Designing a minibinder for acyl carrier protein

One serine distinguishes acyl carrier protein, anchoring the phosphopantetheine arm that holds growing fatty acids. In our target, an acyl carrier protein from Bacteroidota, that serine belongs to a largely helical site that mixes nonpolar and charged side chains. Every structure and outcome here is predicted, and none comes from measurement.

Target sequence: METTEIKEKISEALVSVLGHSNFETNDELTAQDVDGWDSLSHMMIITKIEEQFDIKFKLRDLNKLKNLGSLVSVIQGKI

Starting binder, 68 residues: SAEEFLAMMEEMFERLMKENADKKTEEDITVARKYYLMFIEAMQEAPEEKHELIMELFERFQEIFKEQ

Folding the sequences together gives this model.
Amino acid sequence: METTEIKEKISEALVSVLGHSNFETNDELTAQDVDGWDSLSHMMIITKIEEQFDIKFKLRDLNKLKNLGSLVSVIQGKI
Amino acid sequence: SAEEFLAMMEEMFERLMKENADKKTEEDITVARKYYLMFIEAMQEAPEEKHELIMELFERFQEIFKEQ
């Protein structure tokens, strides 16, 4: 699966949970850069991504999540 | 109330650690503690109607932790 397609699905998950699309899909994007991405929505986003990609995050996957780039890398390793 | 859910979450997390610590690395425990603090913050800041949702997400996190 192409990185572009993965980012598109991540964007859909973010919009679904946060209710807006005011963010840039660059590799350095962090939760602090995105309005509404807080402790509660973080877990909702994780769960939504598991559904979209039909994957299950492990604890070590969660520890690797630093930005959009790392999220893409983790997803690529599990699909 | 938030206080009741927070007390339940603390007890649940302590039990999770006690029952699974021998199967986990220190890194795994550190990540679990990080996420537990996120759930505590969410419960403290969220309106009352979100409390059950937060508890459901916390239960999902416990399943992720147990499967490691």

The binder meets the site with its second and third helices. On helix 2, E41 hydrogen-bonds to the serine, target S39, and Y35 to target H42. On helix 3, F61 and F65 rest against target L59, while R60 pairs with target E50. Each trial mutates the working design, meaning the best binder so far, and is judged against it.

Trial 1. With K24->L + V31->T, the modelled interaction gets much stronger. On helix 2, valine 31 lies against target L59 and N63. Threonine, similar in size but bearing a hydroxyl, keeps both contacts, reaches L62 and hydrogen-bonds to N63. In the binder's loop, L24 grazes target L59, where lysine has no lasting partner. Pairing a hydroxyl with the target's amide plausibly helps, though either mutation could contribute. Both enter the working design.

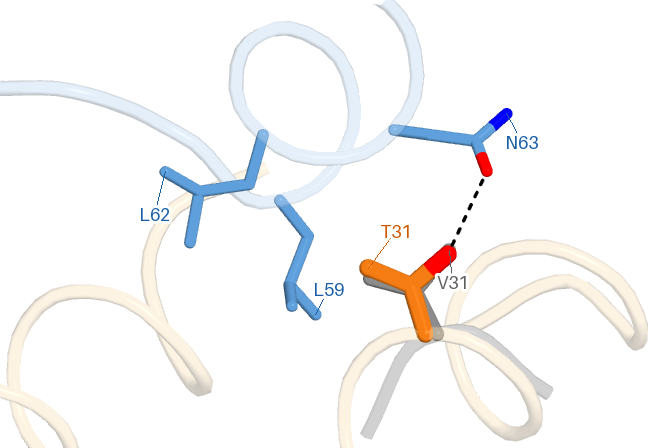
V31->T beside target L59, L62 and N63, with the old side chain gray, the new one orange and the target's residues blue. Here and below, any dashes link polar atoms that lie close in one sampled model; the text counts only contacts that most of the models share.

Trial 2. L6->V + E56->R sends computed binding sharply down. Neither position 6 on helix 1 nor position 56 on helix 3 holds a contact with the target, before or after. Elsewhere, binder F61 leaves target L62, but the contacts offer no clear explanation. Valine's low preference for helices may unsettle the fold. The pair is discarded.

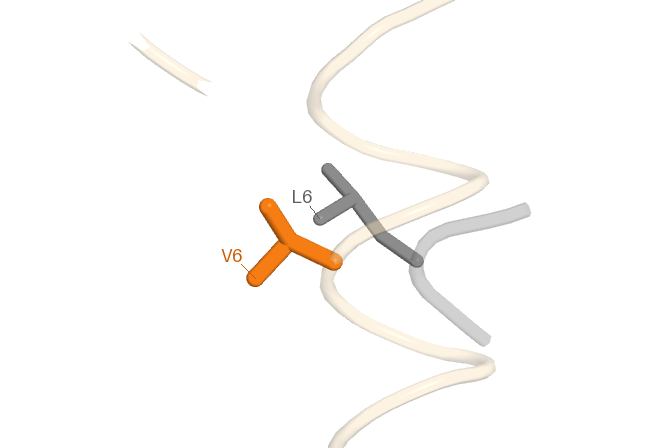
L6->V, with no target residue near enough to draw.

Trial 3. A32->S + F39->Y is computed to be strongly unfavorable. On helix 2, alanine 32 sits against target L59, which serine only skims. Tyrosine 39 retains phenylalanine's contact with target M43, while binder F61 shifts from target M43 and I46 toward L59. Each mutation brings a hydroxyl to a nonpolar contact, where shedding water may be costly. Neither is kept.

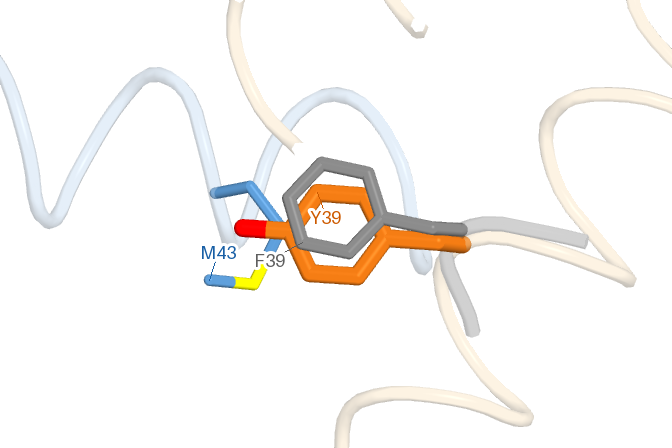
F39->Y next to target M43.

Trial 4. F39->Y + I54->L makes the modelled interaction much weaker. Position 39 still touches target M43, and position 54 on helix 3 still touches target L40, but binder E27 loses its hydrogen bond to target N63. A second large loss involving tyrosine 39 casts suspicion on its hydroxyl, although neither trial tests it alone. The working design stands.

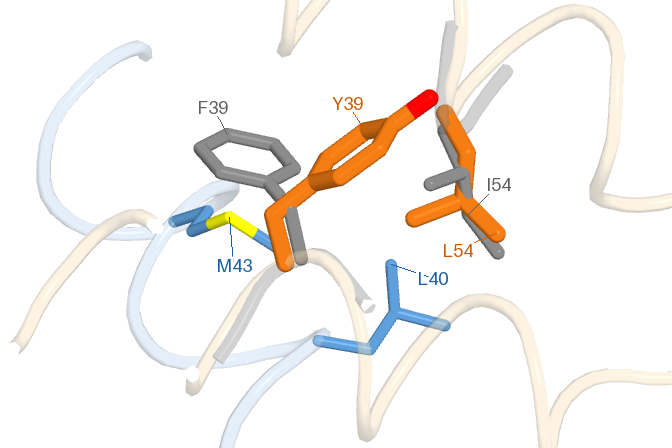
I54->L and F39->Y with target L40 and M43.

Trial 5. After Y35->W + L57->K, computed binding goes down steeply. Tryptophan 35 covers target H42, M43 and L62 but lacks tyrosine's hydrogen bond to H42. On helix 3, lysine 57 replaces leucine's packing against target T47 with a hydrogen bond and also touches M43. The missing bond to histidine, the larger ring or a charge beside methionine could each be responsible. Both mutations are dropped.

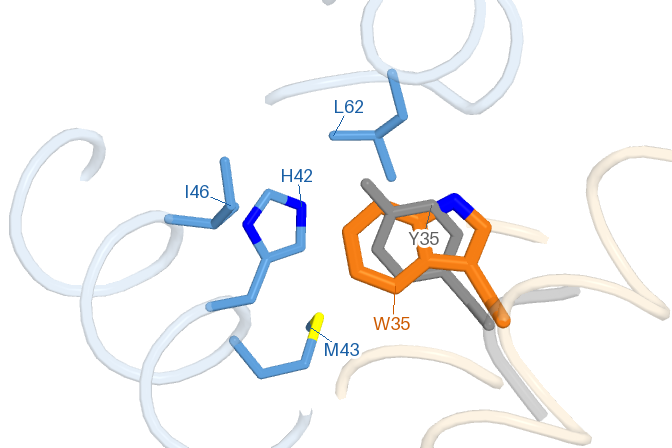
Y35->W among target H42, M43, I46 and L62.

Trial 6. A42->F + Q68->W is computed to be highly unfavorable. Beforehand, A42 on helix 2 nestles against target L40, and the terminal Q68 touches target L59 and hydrogen-bonds to the target's R60. The mutant cannot be placed reliably on the target, so its contacts are unknown. One possibility is that phenylalanine overfills a space suited to a methyl group. The pair is set aside.

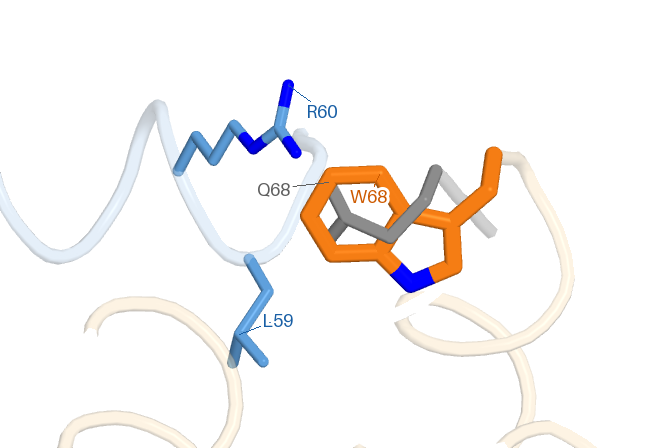
Q68->W with target L59 and R60.

Trial 7. The mutations R60->D + I64->E leave the modelled interaction far weaker. On helix 3, arginine 60 touches target T47 and forms a salt bridge with E50, and aspartate does neither. Glutamate 64 trades isoleucine's contact with target K58 for one with K56 and sits close to the negative E50. Removing a positive charge while adding two negative ones probably creates repulsion here. Neither mutation goes forward.

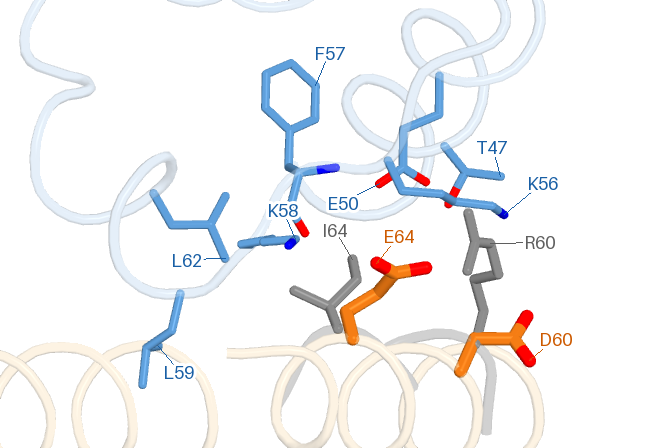
I64->E and R60->D facing a stretch of the target that includes T47, E50, K56 and K58.

Trial 8. With E41->D + F65->W, computed binding goes down. Aspartate 41 preserves the hydrogen bond to target S39, and tryptophan 65, near the end of helix 3, leans on target L59 as phenylalanine does. These unchanged contacts do not explain the loss, though the shorter acid or the bulkier ring might fit less comfortably. The working design is unchanged.

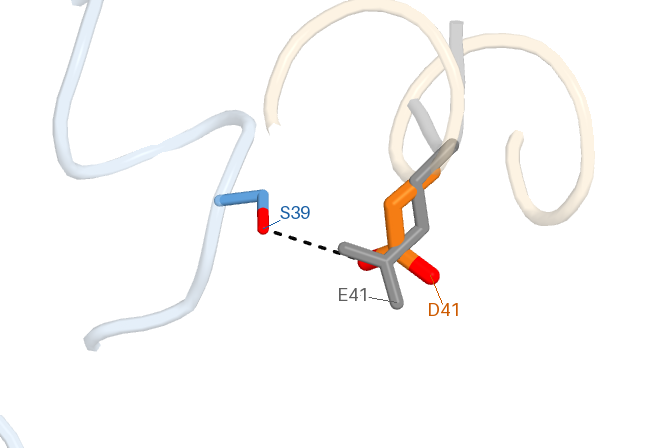
E41->D beside target S39.

Trial 9. For L57->F + F61->P, the computed effect is very unfavorable. In the working design, L57 touches target T47, and F61 spreads across target M43, I46, T47 and L62. No dependable arrangement of the mutant complex emerges. Proline removes that broad ring and a backbone hydrogen bond, so it may distort helix 3, but the added bulk at 57 could also matter. Both are rejected.

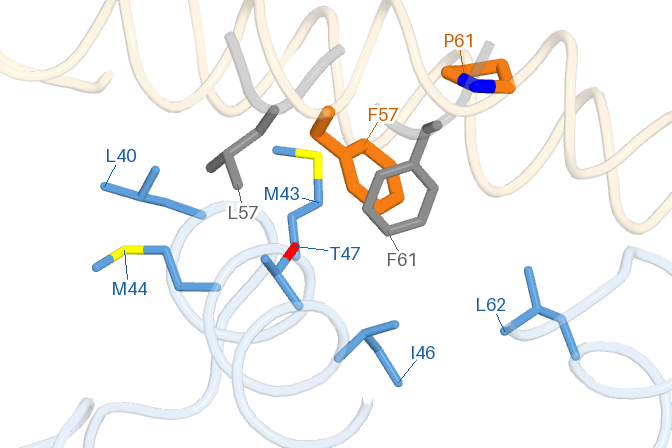
L57->F and F61->P with target L40, M43, M44, I46, T47 and L62.

Trial 10. R60->K + F65->V makes the modelled interaction stronger. Lysine 60 stays positive, although in this model it only brushes target T47 and lacks arginine's salt bridge to E50. Valine 65 keeps the contact with target L59. Binder F61 now reaches L59 too, and binder Y35 and L57 meet target M43. A smaller residue at 65 may let the helix settle differently, which would fit the loss seen with tryptophan, but neither mutation is isolated. Both join the working design.

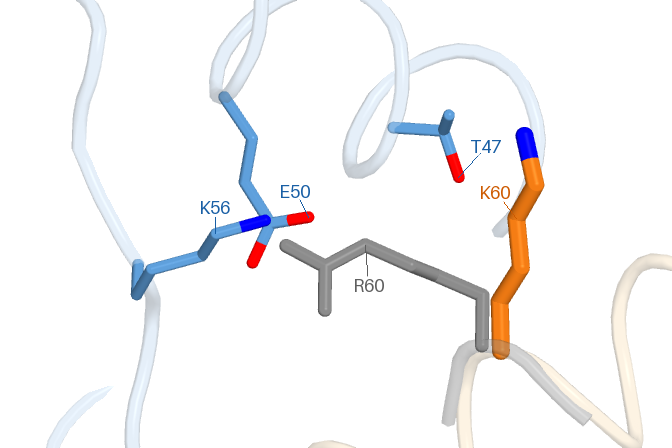
R60->K near target T47, E50 and K56.

Trial 11. D28->A + L53->F brings computed binding far down. On helix 2, aspartate 28 rests on target L59, which alanine hardly reaches. On helix 3, phenylalanine 53 presses against target L40 and M44, where leucine only grazes M44, and binder L57 comes away from target M43. Extra contact need not mean a better fit: the ring may crowd its neighbors, or the aspartate may be missed. Neither mutation is retained.

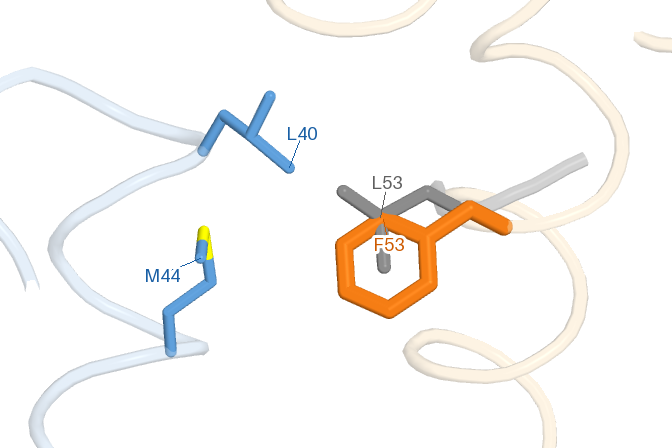
L53->F against target L40 and M44.

Trial 12. With E4->A + D22->G, computed binding stays about level. Position 4 on helix 1 and position 22 in the following loop have no persistent target contact in either form. These two acidic side chains appear dispensable, but removing them offers no advantage, so the working design keeps them.

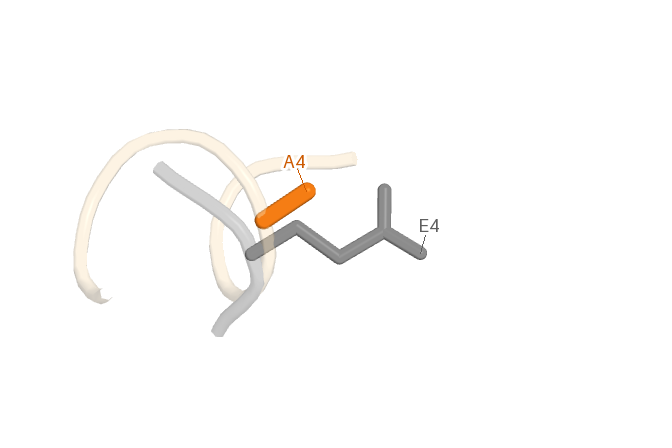
E4->A, with no target residue within drawing range.

Trial 13. K18->A + I64->D is computed to be favorable. Position 18 on helix 1 has no stable target contact either way. Aspartate 64 gives up isoleucine's packing against target K58 and L62 for a salt bridge with K56, despite the nearby negative E50. That bridge is a likely source of the gain, though alanine may also steady helix 1. Compared with trial 7, the acid is shorter and its neighbor at binder position 60 is positive, which may ease repulsion. Both mutations are carried forward.

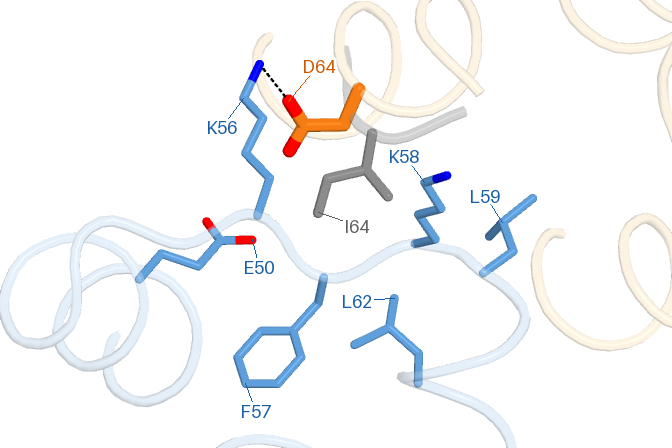
I64->D with target E50, K56, F57, K58, L59 and L62.

Trial 14. Under A32->N + E67->L, the modelled interaction gets weaker. Asparagine 32 still touches target L59, but sets a polar amide where alanine offers a methyl group. At the end of helix 3, leucine 67 forfeits glutamate's salt bridge with target K56 and finds no replacement. Either change could account for the decline, and neither is adopted.

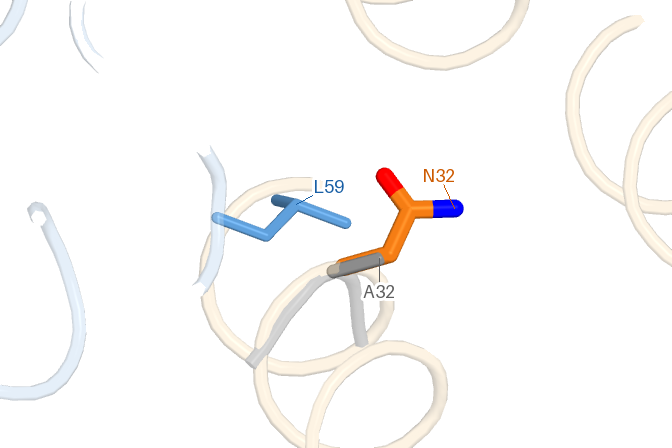
A32->N beside target L59.

Trial 15. F13->E + E63->K is computed to be markedly unfavorable. Neither position engages the target steadily, before or after, yet binder E27 loses its hydrogen bond to target N63 and binder E67 its salt bridge to target K56. The effect is presumably indirect. Replacing a ring on helix 1 with a charge may disturb the binder's core, while lysine 63 makes helix 3 less acidic. The pair is left behind.

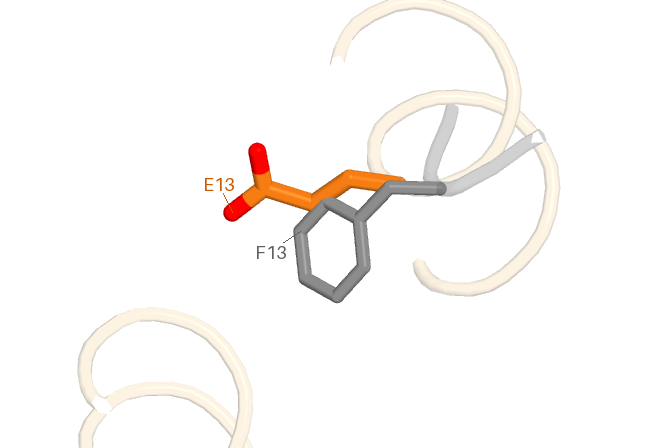
F13->E, with no target residue close enough to show.

Trial 16. R15->E + E41->D leaves the modelled interaction essentially unchanged. Position 15 on helix 1 has no regular target partner with either charge. Aspartate 41 touches and hydrogen-bonds to target S39 just as glutamate does. Either acid seems to serve, which points toward tryptophan 65 as the liability in trial 8, although the surrounding sequence differs. The working design stays as it is.

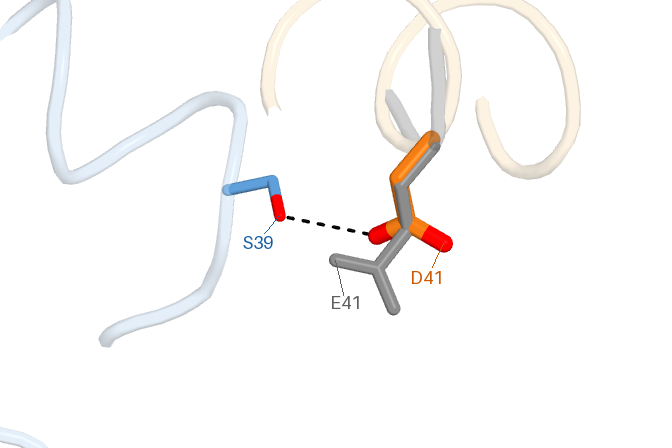
E41->D with target S39.

Trial 17. After F5->Y + F39->L, computed binding holds roughly steady. Neither ring at position 5 on helix 1 makes lasting contact with the target. Leucine 39 maintains the contact with target M43, which gains binder L57 as a neighbor and loses binder M38. Read alongside the tyrosine trials, this suggests that position 39 needs nonpolar character more than an aromatic ring. The mutations are not taken up.

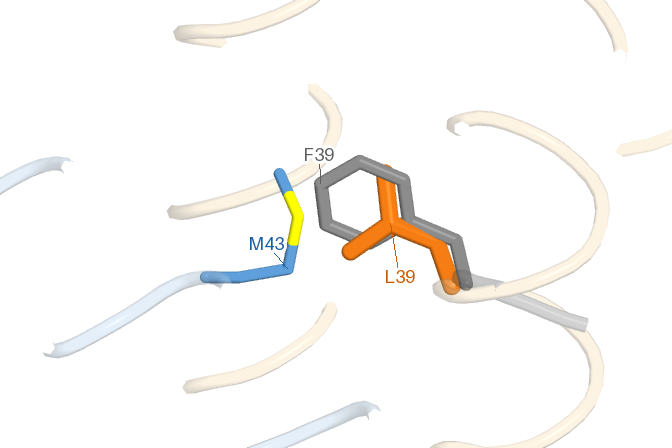
F39->L next to target M43.

Trial 18. E14->A + N20->Y is computed to be about neutral. Both positions lie on helix 1, without sustained target contacts before or after. Binder T31 slips from target L62 and binder K60 from target T47, apparently at little cost. The working design keeps E14 and N20.

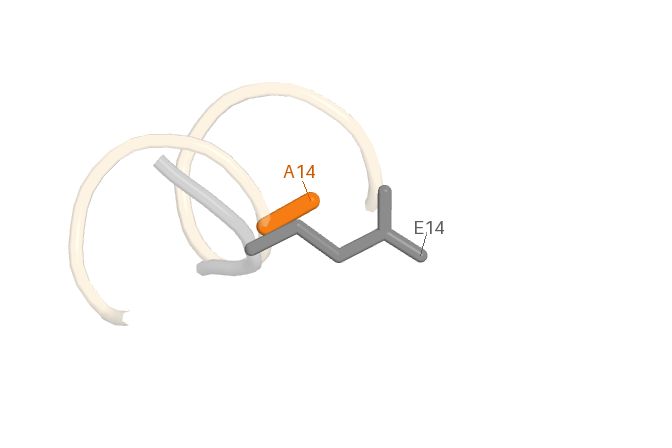
E14->A, with no target residue near enough to appear.

The best design overall comes from trial 13 and carries K18->A + K24->L + V31->T + R60->K + I64->D + F65->V. Its modelled interaction is much stronger than the starting binder's, and its interface is predicted with confidence.

Final sequence: SAEEFLAMMEEMFERLMAENADKLTEEDITTARKYYLMFIEAMQEAPEEKHELIMELFEKFQEDVKEQ

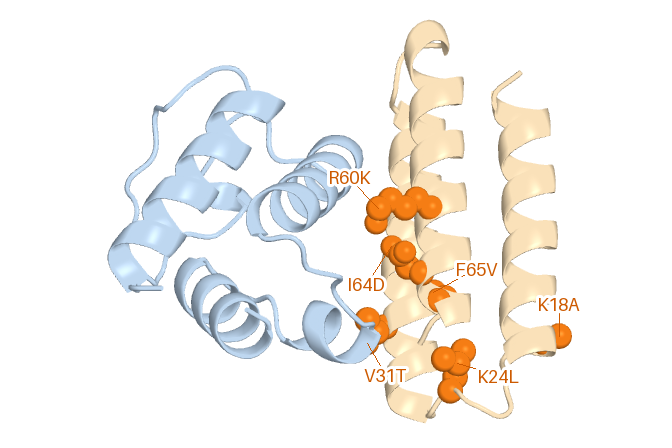
The final complex, with the target pale blue, the binder pale orange and the side chains that differ from the start as orange spheres.

For this target, the predictions favor a nonpolar center with well-matched polar groups around it. On binder helix 2, they favor threonine at 31 to hydrogen-bond with target N63, tyrosine at 35 for target H42, and either acid at 41 for target S39. Phenylalanine or leucine at 39 suits target M43, while alanines at 32 and 42 fit against target L59 and L40, respectively. On helix 3, the preferred design sets phenylalanine at 61 and a compact valine at 65 against target L59. Its acids at 64 and 67 pair with target K56, and its lysine at 60 forms a salt bridge with target E50 in the final model.

The cautions are inferences, since every trial pairs two mutations. The predictions disfavor binders with polar groups at 32 or 39, larger rings at 35, 42, 53 or 65, an acid at 60, proline at 61, or a charge in place of F13. They favor preserving the binder's fold, fitting the target's leucines and methionines without crowding them, and answering its nearby charges with opposite ones.